The binder covered a mixed surface of helices and loops, where exposed aromatic and aliphatic side chains lay among charged ones. This surface belonged to a NadR/Ttd14 AAA domain-containing protein from Cytophagales, and the binder was a three-helix miniprotein of 63 residues.

Target sequence: MPLYIISGGPGAGKTTLLGALRAAGFAGADEVSRQLIQEQVALGSSRVPWRDLAGFAELALARMVADYEAAVQRGGVTFFDRGLPDIVAYLEVAGLPVPAACYAAVDAHPYQPLVFLAPPWAEIYVNDAERWQTFAEATALHGVLRRIYQRLGFAVLELPKTPVAARVAFVRAAAGL

Starting binder: MLTERQQRKAGILLVAEEMLDDSGFKDIRKEFAKRFKEIQKENPDGTREENLARLAEELRNER

Here is the predicted structure of the unmutated complex.
Amino acid sequence: MPLYIISGGPGAGKTTLLGALRAAGFAGADEVSRQLIQEQVALGSSRVPWRDLAGFAELALARMVADYEAAVQRGGVTFFDRGLPDIVAYLEVAGLPVPAACYAAVDAHPYQPLVFLAPPWAEIYVNDAERWQTFAEATALHGVLRRIYQRLGFAVLELPKTPVAARVAFVRAAAGL
Amino acid sequence: MLTERQQRKAGILLVAEEMLDDSGFKDIRKEFAKRFKEIQKENPDGTREENLARLAEELRNER
Repeated sequence: MPLYIISGGPGAGKTTLLGALRAAGFAGADEVSRQLIQEQVALGSSRVPWRDLAGFAELALARMVADYEAAVQRGGVTFFDRGLPDIVAYLEVAGLPVPAACYAAVDAHPYQPLVFLAPPWAEIYVNDAERWQTFAEATALHGVLRRIYQRLGFAVLELPKTPVAARVAFVRAAAGL
Repeated sequence: MLTERQQRKAGILLVAEEMLDDSGFKDIRKEFAKRFKEIQKENPDGTREENLARLAEELRNER
């Protein structure tokens, strides 16, 4: 199945790349956290990342599995804005145990083993009043993400620090699209 | 001297920012960032990780 993950943190240009891949005609699966956070806030639920990251990860796991299965049914090429391995990464970064169900879900829902990682990019990383993460922390998180994807059997390709058109060409060439 | 619990709480906030990264959560990010700056002012000798852990504890205990 031509199901590819594009992952990376803020300030890495991932959103622009995914938009350009959609404009080029490829299907996309949106990152799940935005909609889940909106839903939990509307419900008054404590299952948001800053109050209950483990509980939020359970919601993310279920939604990502549903998105994976929908992409299989749709057929064709799909680019996922993060995937099940990112849940493993976030729990490990937070020092939380990774449930066996997370590893089981990764094993049961194989993406293409080639993952595209958007590295933090100093020229487009915004240190503004609405951010508490530093560029150094973003760089460290990128390193953890790379190691976790490698440990889970992925071949990690770093996206070049280039304008989006060249990034699209890189992805298409690497995936044979 | 950071405890394992403090390290976990700081890590939770870094992950939470990864998940809040879009324009749909600007008010939440402004609120958390503003409170973080207040904590830094209240604890000028505090390390970044200690101050992040304090913010994480406050947000977990929501009023």

Every structure and every verdict on binding here came from computation, not experiment. Each candidate added several mutations to the reference, the best binder so far, so no single mutation's effect was isolated.

## Candidate 1

L14V, A16S and A33G were predicted to weaken binding greatly. In the binder's first helix, Val14 lost leucine's packing against target Glu137, although Ser16 gained a hydrogen bond to the backbone of target Trp50. In the second, Gly33 gave up contact with target Glu130. Glycine also tends to destabilize helices, which may have added to the cost.

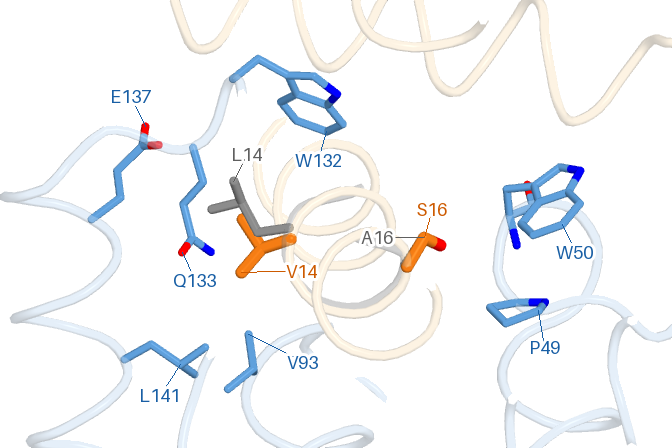
L14V and A16S near target Pro49, Trp50, Gln133 and Glu137, with old side chains gray, new ones orange and target residues blue. Dashes in these pictures mark polar contacts in a single prediction; some don't hold up in repeat predictions, and the text doesn't count them.

## Candidate 2

E17Q, F32L and L59V were predicted to be harmless but no advance, so the reference stayed. Gln17 lost the salt bridge to target Arg131 while keeping hydrogen bonds to the target's backbone, suggesting that the charge was dispensable. Leu32 and Val59 still rested against target Trp50.

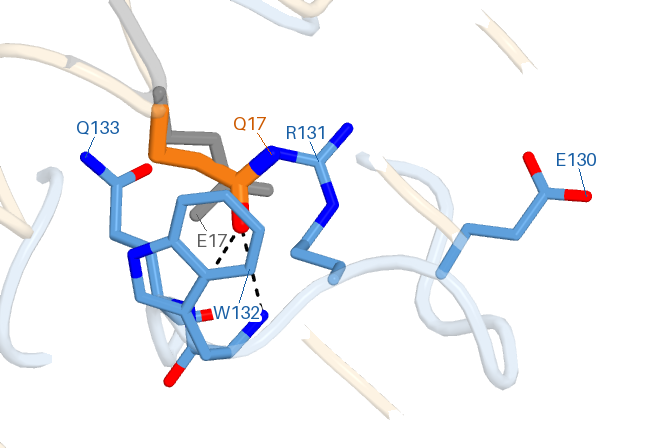
E17Q beside target Arg131, Trp132 and Gln133.

## Candidate 3

With R8Q, E17S and L52E, the binder was far less likely to bind, by the model. No reliable pose emerged, so new contacts could not be read. Serine may have been too short to replace Glu17's hydrogen bonds, and a charge replaced the third-helix leucine that had covered target Trp132.

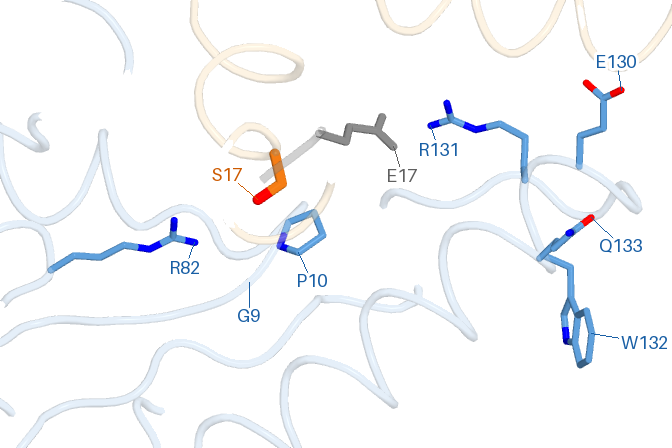
E17S with target Arg131, Trp132 and Gln133.

## Candidate 4

E17Q, D22F and F32D were expected to reduce affinity sharply, and the binder's placement was uncertain. Since E17Q had been tolerated earlier, suspicion fell on the others. Phe22 could not replace aspartate's salt bridge to target Arg34, and Asp32 put a charge where a ring had met target Trp50 and Trp132.

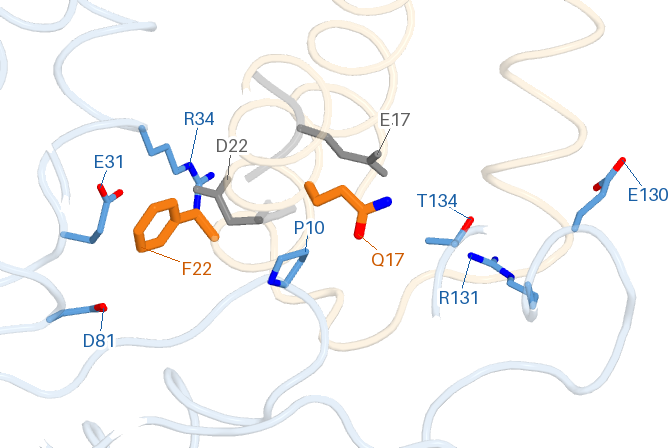
E17Q and D22F with target Arg34, Glu130 and Arg131.

## Candidate 5

E17M, E18N and A33K were predicted to strengthen binding and became part of the reference. Met17 packed against target Trp132 and Gln133, while Asn18 hydrogen-bonded to target Tyr90. Lys33 reached target Trp132 and the backbone of Ala129. Salt bridges to target Arg131 and Arg82 were lost, perhaps affordably because charged groups pay heavily for leaving water.

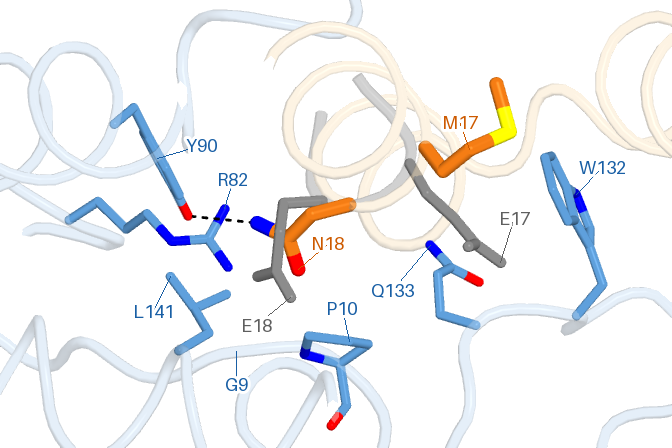
E18N and E17M among target Pro10, Arg82, Tyr90, Trp132 and Gln133.

## Candidate 6

The model judged a binder with K26Q, K33R and R48H less likely to bind. His48 kept a hydrogen bond to target Glu137 but lost arginine's salt bridge and its bond to the backbone of target Trp132, probably through shorter reach and weaker charge. Arg33 lost lysine's bond to target Ala129, while position 26 remained peripheral.

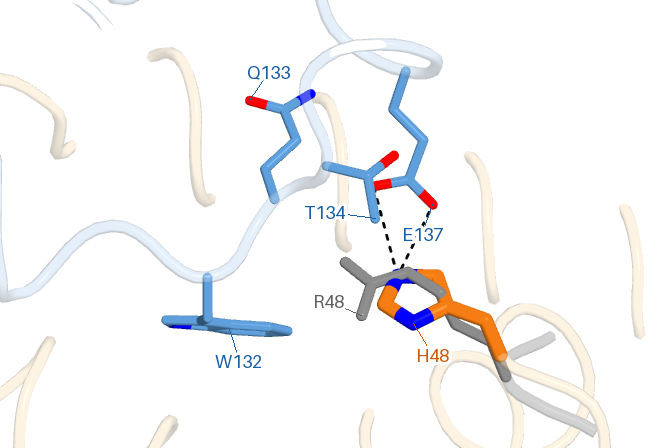
R48H near target Trp132, Thr134 and Glu137.

## Candidate 7

M19I, D21Q and F36L were expected to enhance affinity, and all were carried forward. Ile19 touched fewer residues than methionine but stayed against target Pro49, Phe56 and Tyr90, and Leu36 still met target Trp132. Gln21 gave up a salt bridge to target Arg131 but also removed a negative charge near target Asp128, possibly a favorable exchange.

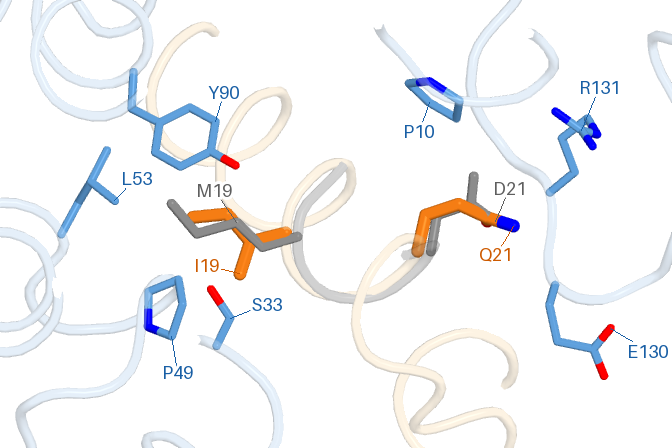
M19I and D21Q with target Pro10, Pro49, Tyr90 and Arg131.

## Candidate 8

A large drop in predicted affinity followed A16F, Q21E and L52I. Glu21 restored the salt bridge to target Arg131, but Ile52 lost contact with target Trp132. Phe16 met the same target residues as alanine, Pro49 and Trp50, and may have been too bulky there.

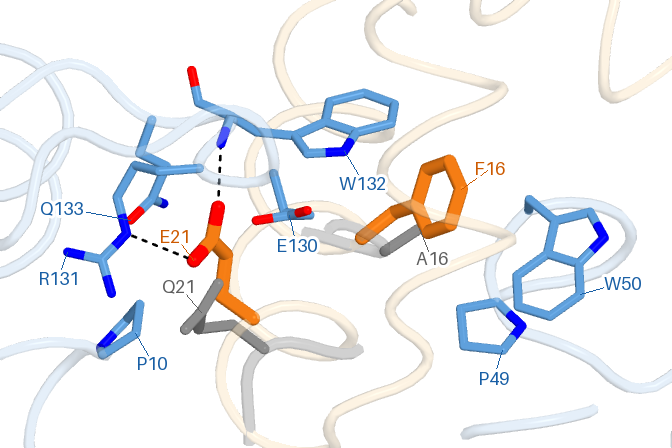
Q21E and A16F with target Pro49, Trp50, Arg131 and Trp132.

## Candidate 9

L14I, A16L and I28V were predicted to diminish binding severely. Ile14 came away from target Trp132, and the shorter Val28 no longer reached target Trp50. Leu16 kept alanine's partners, but contacts with target Leu96 and Pro10 vanished elsewhere, hinting that its bulk shifted the helix.

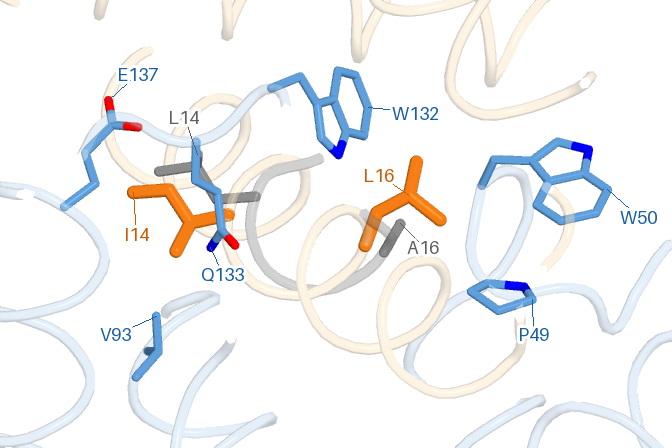
A16L and L14I near target Pro49, Trp50 and Trp132.

## Candidate 10

The combination of I12V, L20F and F25Q was predicted to be very harmful. Val12 lost target Leu96, while Phe20 stayed against target Trp50. In the binder's loop, Gln25 largely abandoned target Arg34, Ile37 and Gln38, whose hydrocarbon portions presumably suited a nonpolar partner.

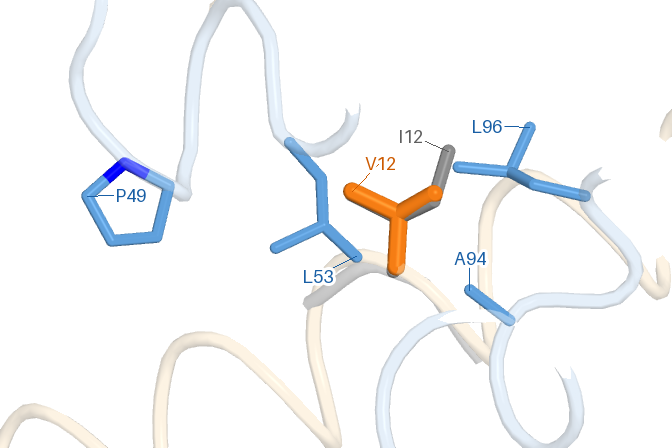
I12V near target Leu53 and Leu96.

## Candidate 11

A16L, N18L and F25K made the binder much less likely to bind, by the model. Leu18 packed near target Pro10 but could not keep asparagine's hydrogen bond, by then made to target Gln133. Lys25 retained only target Ile37, and as before, Leu16 was accompanied by lost contacts with target Leu96.

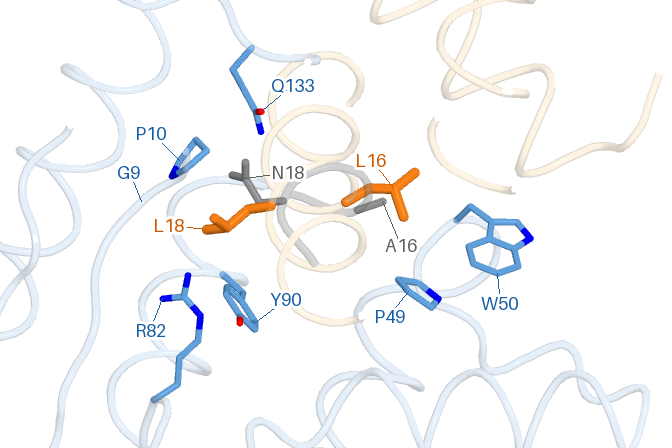
N18L and A16L with target Pro10, Pro49, Trp50 and Gln133.

## Candidate 12

L14K, A16T and S23A were predicted to boost binding, giving a new reference. Thr16 kept its packing on target Pro49 and Trp50 and added a hydrogen bond to the proline's backbone, plausibly suiting a tight site with a polar edge. Ala23 traded a side-chain hydrogen bond for contact with target Ser33. The binder's Lys14 made no lasting contact, leaving its role unexplained.

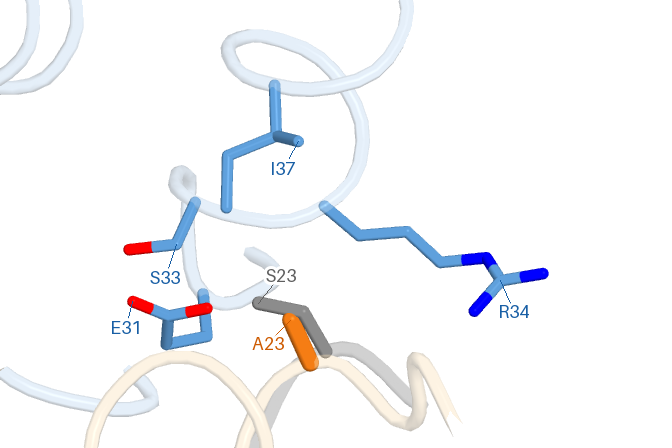
S23A beside target Ser33 and Arg34.

## Candidate 13

R8E, F25W and R60T were expected to reduce affinity. Glu8 kept target Leu96 but lost Gly95, and Thr60 settled against target Arg51. Trp25, although larger than phenylalanine, lost contact with target Arg34, suggesting that shape mattered as well as hydrophobicity.

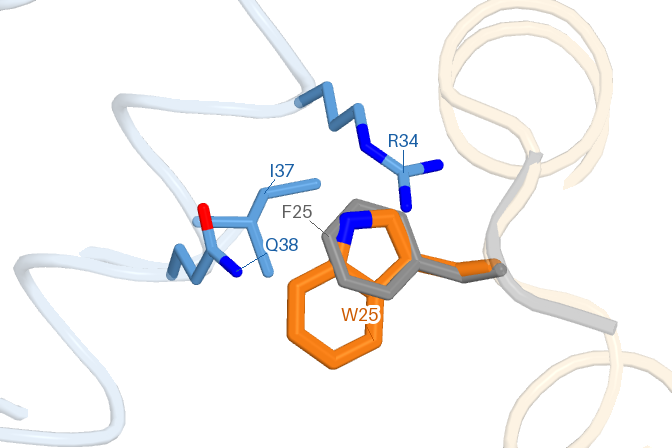
F25W against target Arg34, Ile37 and Gln38.

## Candidate 14

Predicted binding weakened with F32I, K33Y and R60N. Ile32 no longer held target Trp50, which leucine had managed earlier, so branching near the backbone may have fitted poorly. Tyr33 kept target Trp132 and moved its hydrogen bond from target Ala129 to Arg131. Position 60 stayed marginal.

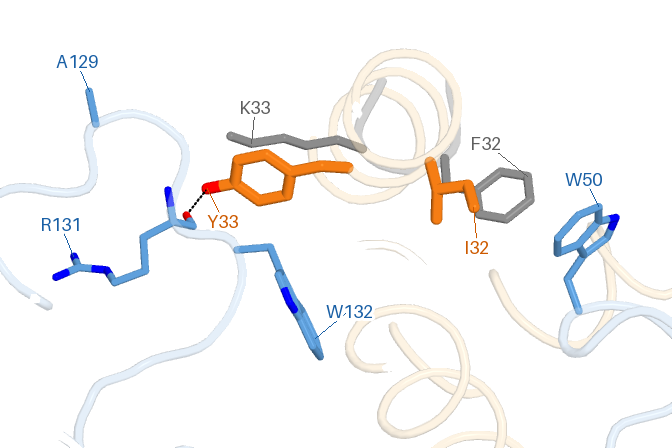
F32I and K33Y with target Trp50, Ala129, Arg131 and Trp132.

## Candidate 15

T16A, Q21D and A23S, each restoring a starting residue, were predicted to be harmful. Ala16 lost the hydrogen bond to target Pro49, and Ser23 lost contact with target Ser33. Asp21 gained a bond to the backbone of target Trp132, apparently too little to compensate.

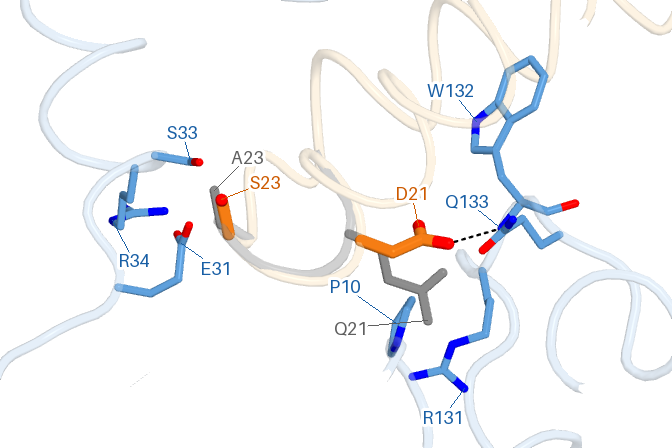
Q21D and A23S with target Ser33, Arg34, Arg131 and Trp132.

## Candidate 16

By the model, R8T, K33E and L59E left the binder less likely to bind. Thr8 only grazed target Gly95 and Leu96, and Glu33 could not donate lysine's hydrogen bond to target Ala129. Glu59 exchanged packing on target Trp50 for a salt bridge to target Arg51, seemingly a poor trade.

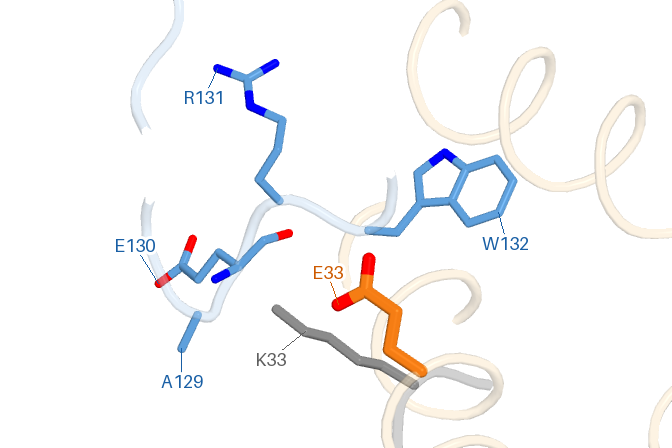
K33E near target Ala129 and Trp132.

## Candidate 17

V15M, A23Y and K30W were predicted to weaken binding substantially. Met15 kept most of valine's partners but lost target Ala94, and Trp30 found no stable partner. Tyr23 left target Ser33 to hydrogen-bond with target Lys14 and Asp81. The contacts did not explain so large a loss, though crowding was possible.

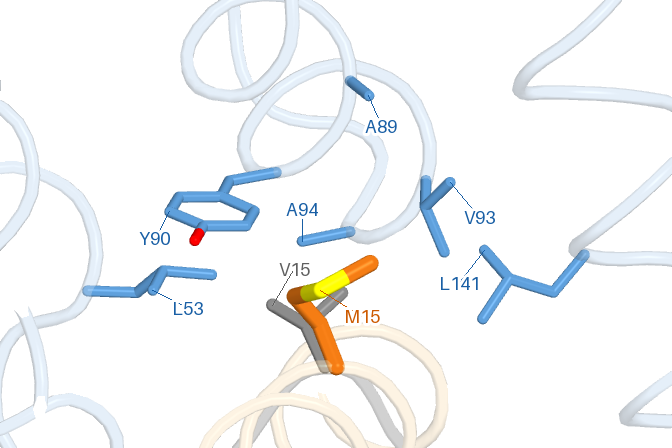
V15M among target Leu53, Tyr90, Val93 and Ala94.

## Candidate 18

F25L, R29Y and E58V were predicted to be helpful and were kept. Leu25 preserved all of phenylalanine's partners, while Val58 lay outside the interface. Tyr29 replaced a salt bridge to target Glu130 with packing and backbone hydrogen bonds at target Glu130 and Trp132. Its ring and hydroxyl probably suited a loop offering both nonpolar surface and exposed backbone.

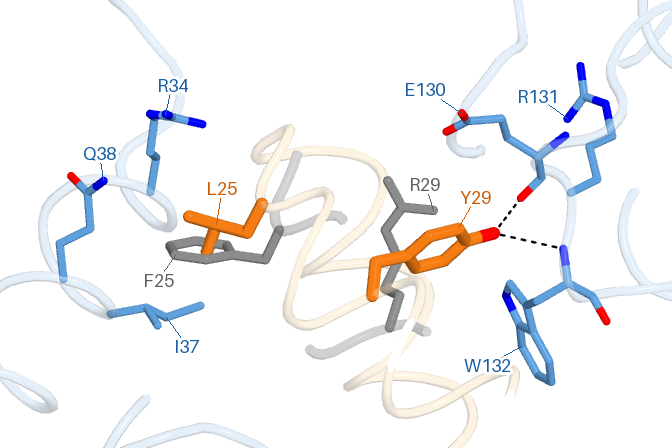
F25L and R29Y with target Arg34, Ile37, Gln38, Glu130 and Trp132.

## What the predictions favored

Candidate 18, which also carried the mutations of candidates 5, 7 and 12, was the best overall. Its modelled interface was confident, and it was predicted to bind far more strongly than the starting design.

Final binder: MLTERQQRKAGILKVTMNILQDAGLKDIYKEFKKRLKEIQKENPDGTREENLARLAEVLRNER

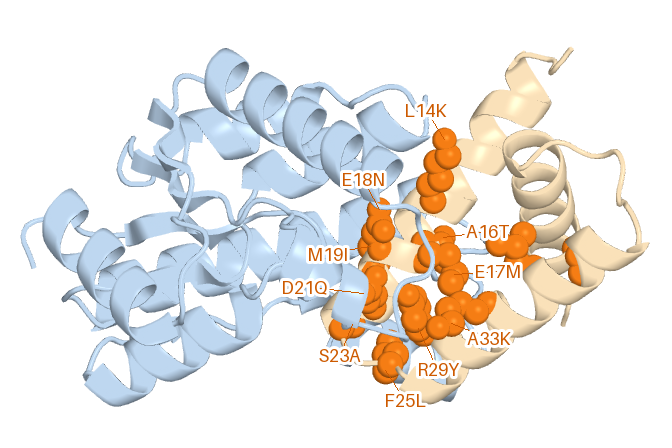
The whole final complex, with the target pale blue, the binder pale orange and side chains that differed from the start as orange spheres.

The predictions favored covering both target tryptophans. The binder's Ile28, Phe32 and Leu59 supplied nonpolar packing on Trp50. Its Met17, Tyr29, Lys33, Arg48 and Leu52 surrounded Trp132, with the tyrosine, lysine and arginine also donating hydrogen bonds to that loop's backbone. Arg48 additionally paired with target Glu137.

Along the binder's first helix, the model preferred branched nonpolar Ile12, Val15 and Ile19 against the patch formed by target Leu53, Phe56, Tyr90 and Val93. It favored threonine at 16, neutral amides at 18 and 21, alanine at 23 and leucine at loop position 25. Asp22 ended up paired with target Lys14 and Arg82.

Because mutations came in groups, the cautions were tentative. The predictions argued against bulk at binder positions 16 and 23, polar residues or tryptophan at 25, and acids at 21 or in place of side chains covering the tryptophans. Close packing and hydrogen bonds to the target's backbone generally accompanied better predicted binding than extra salt bridges did.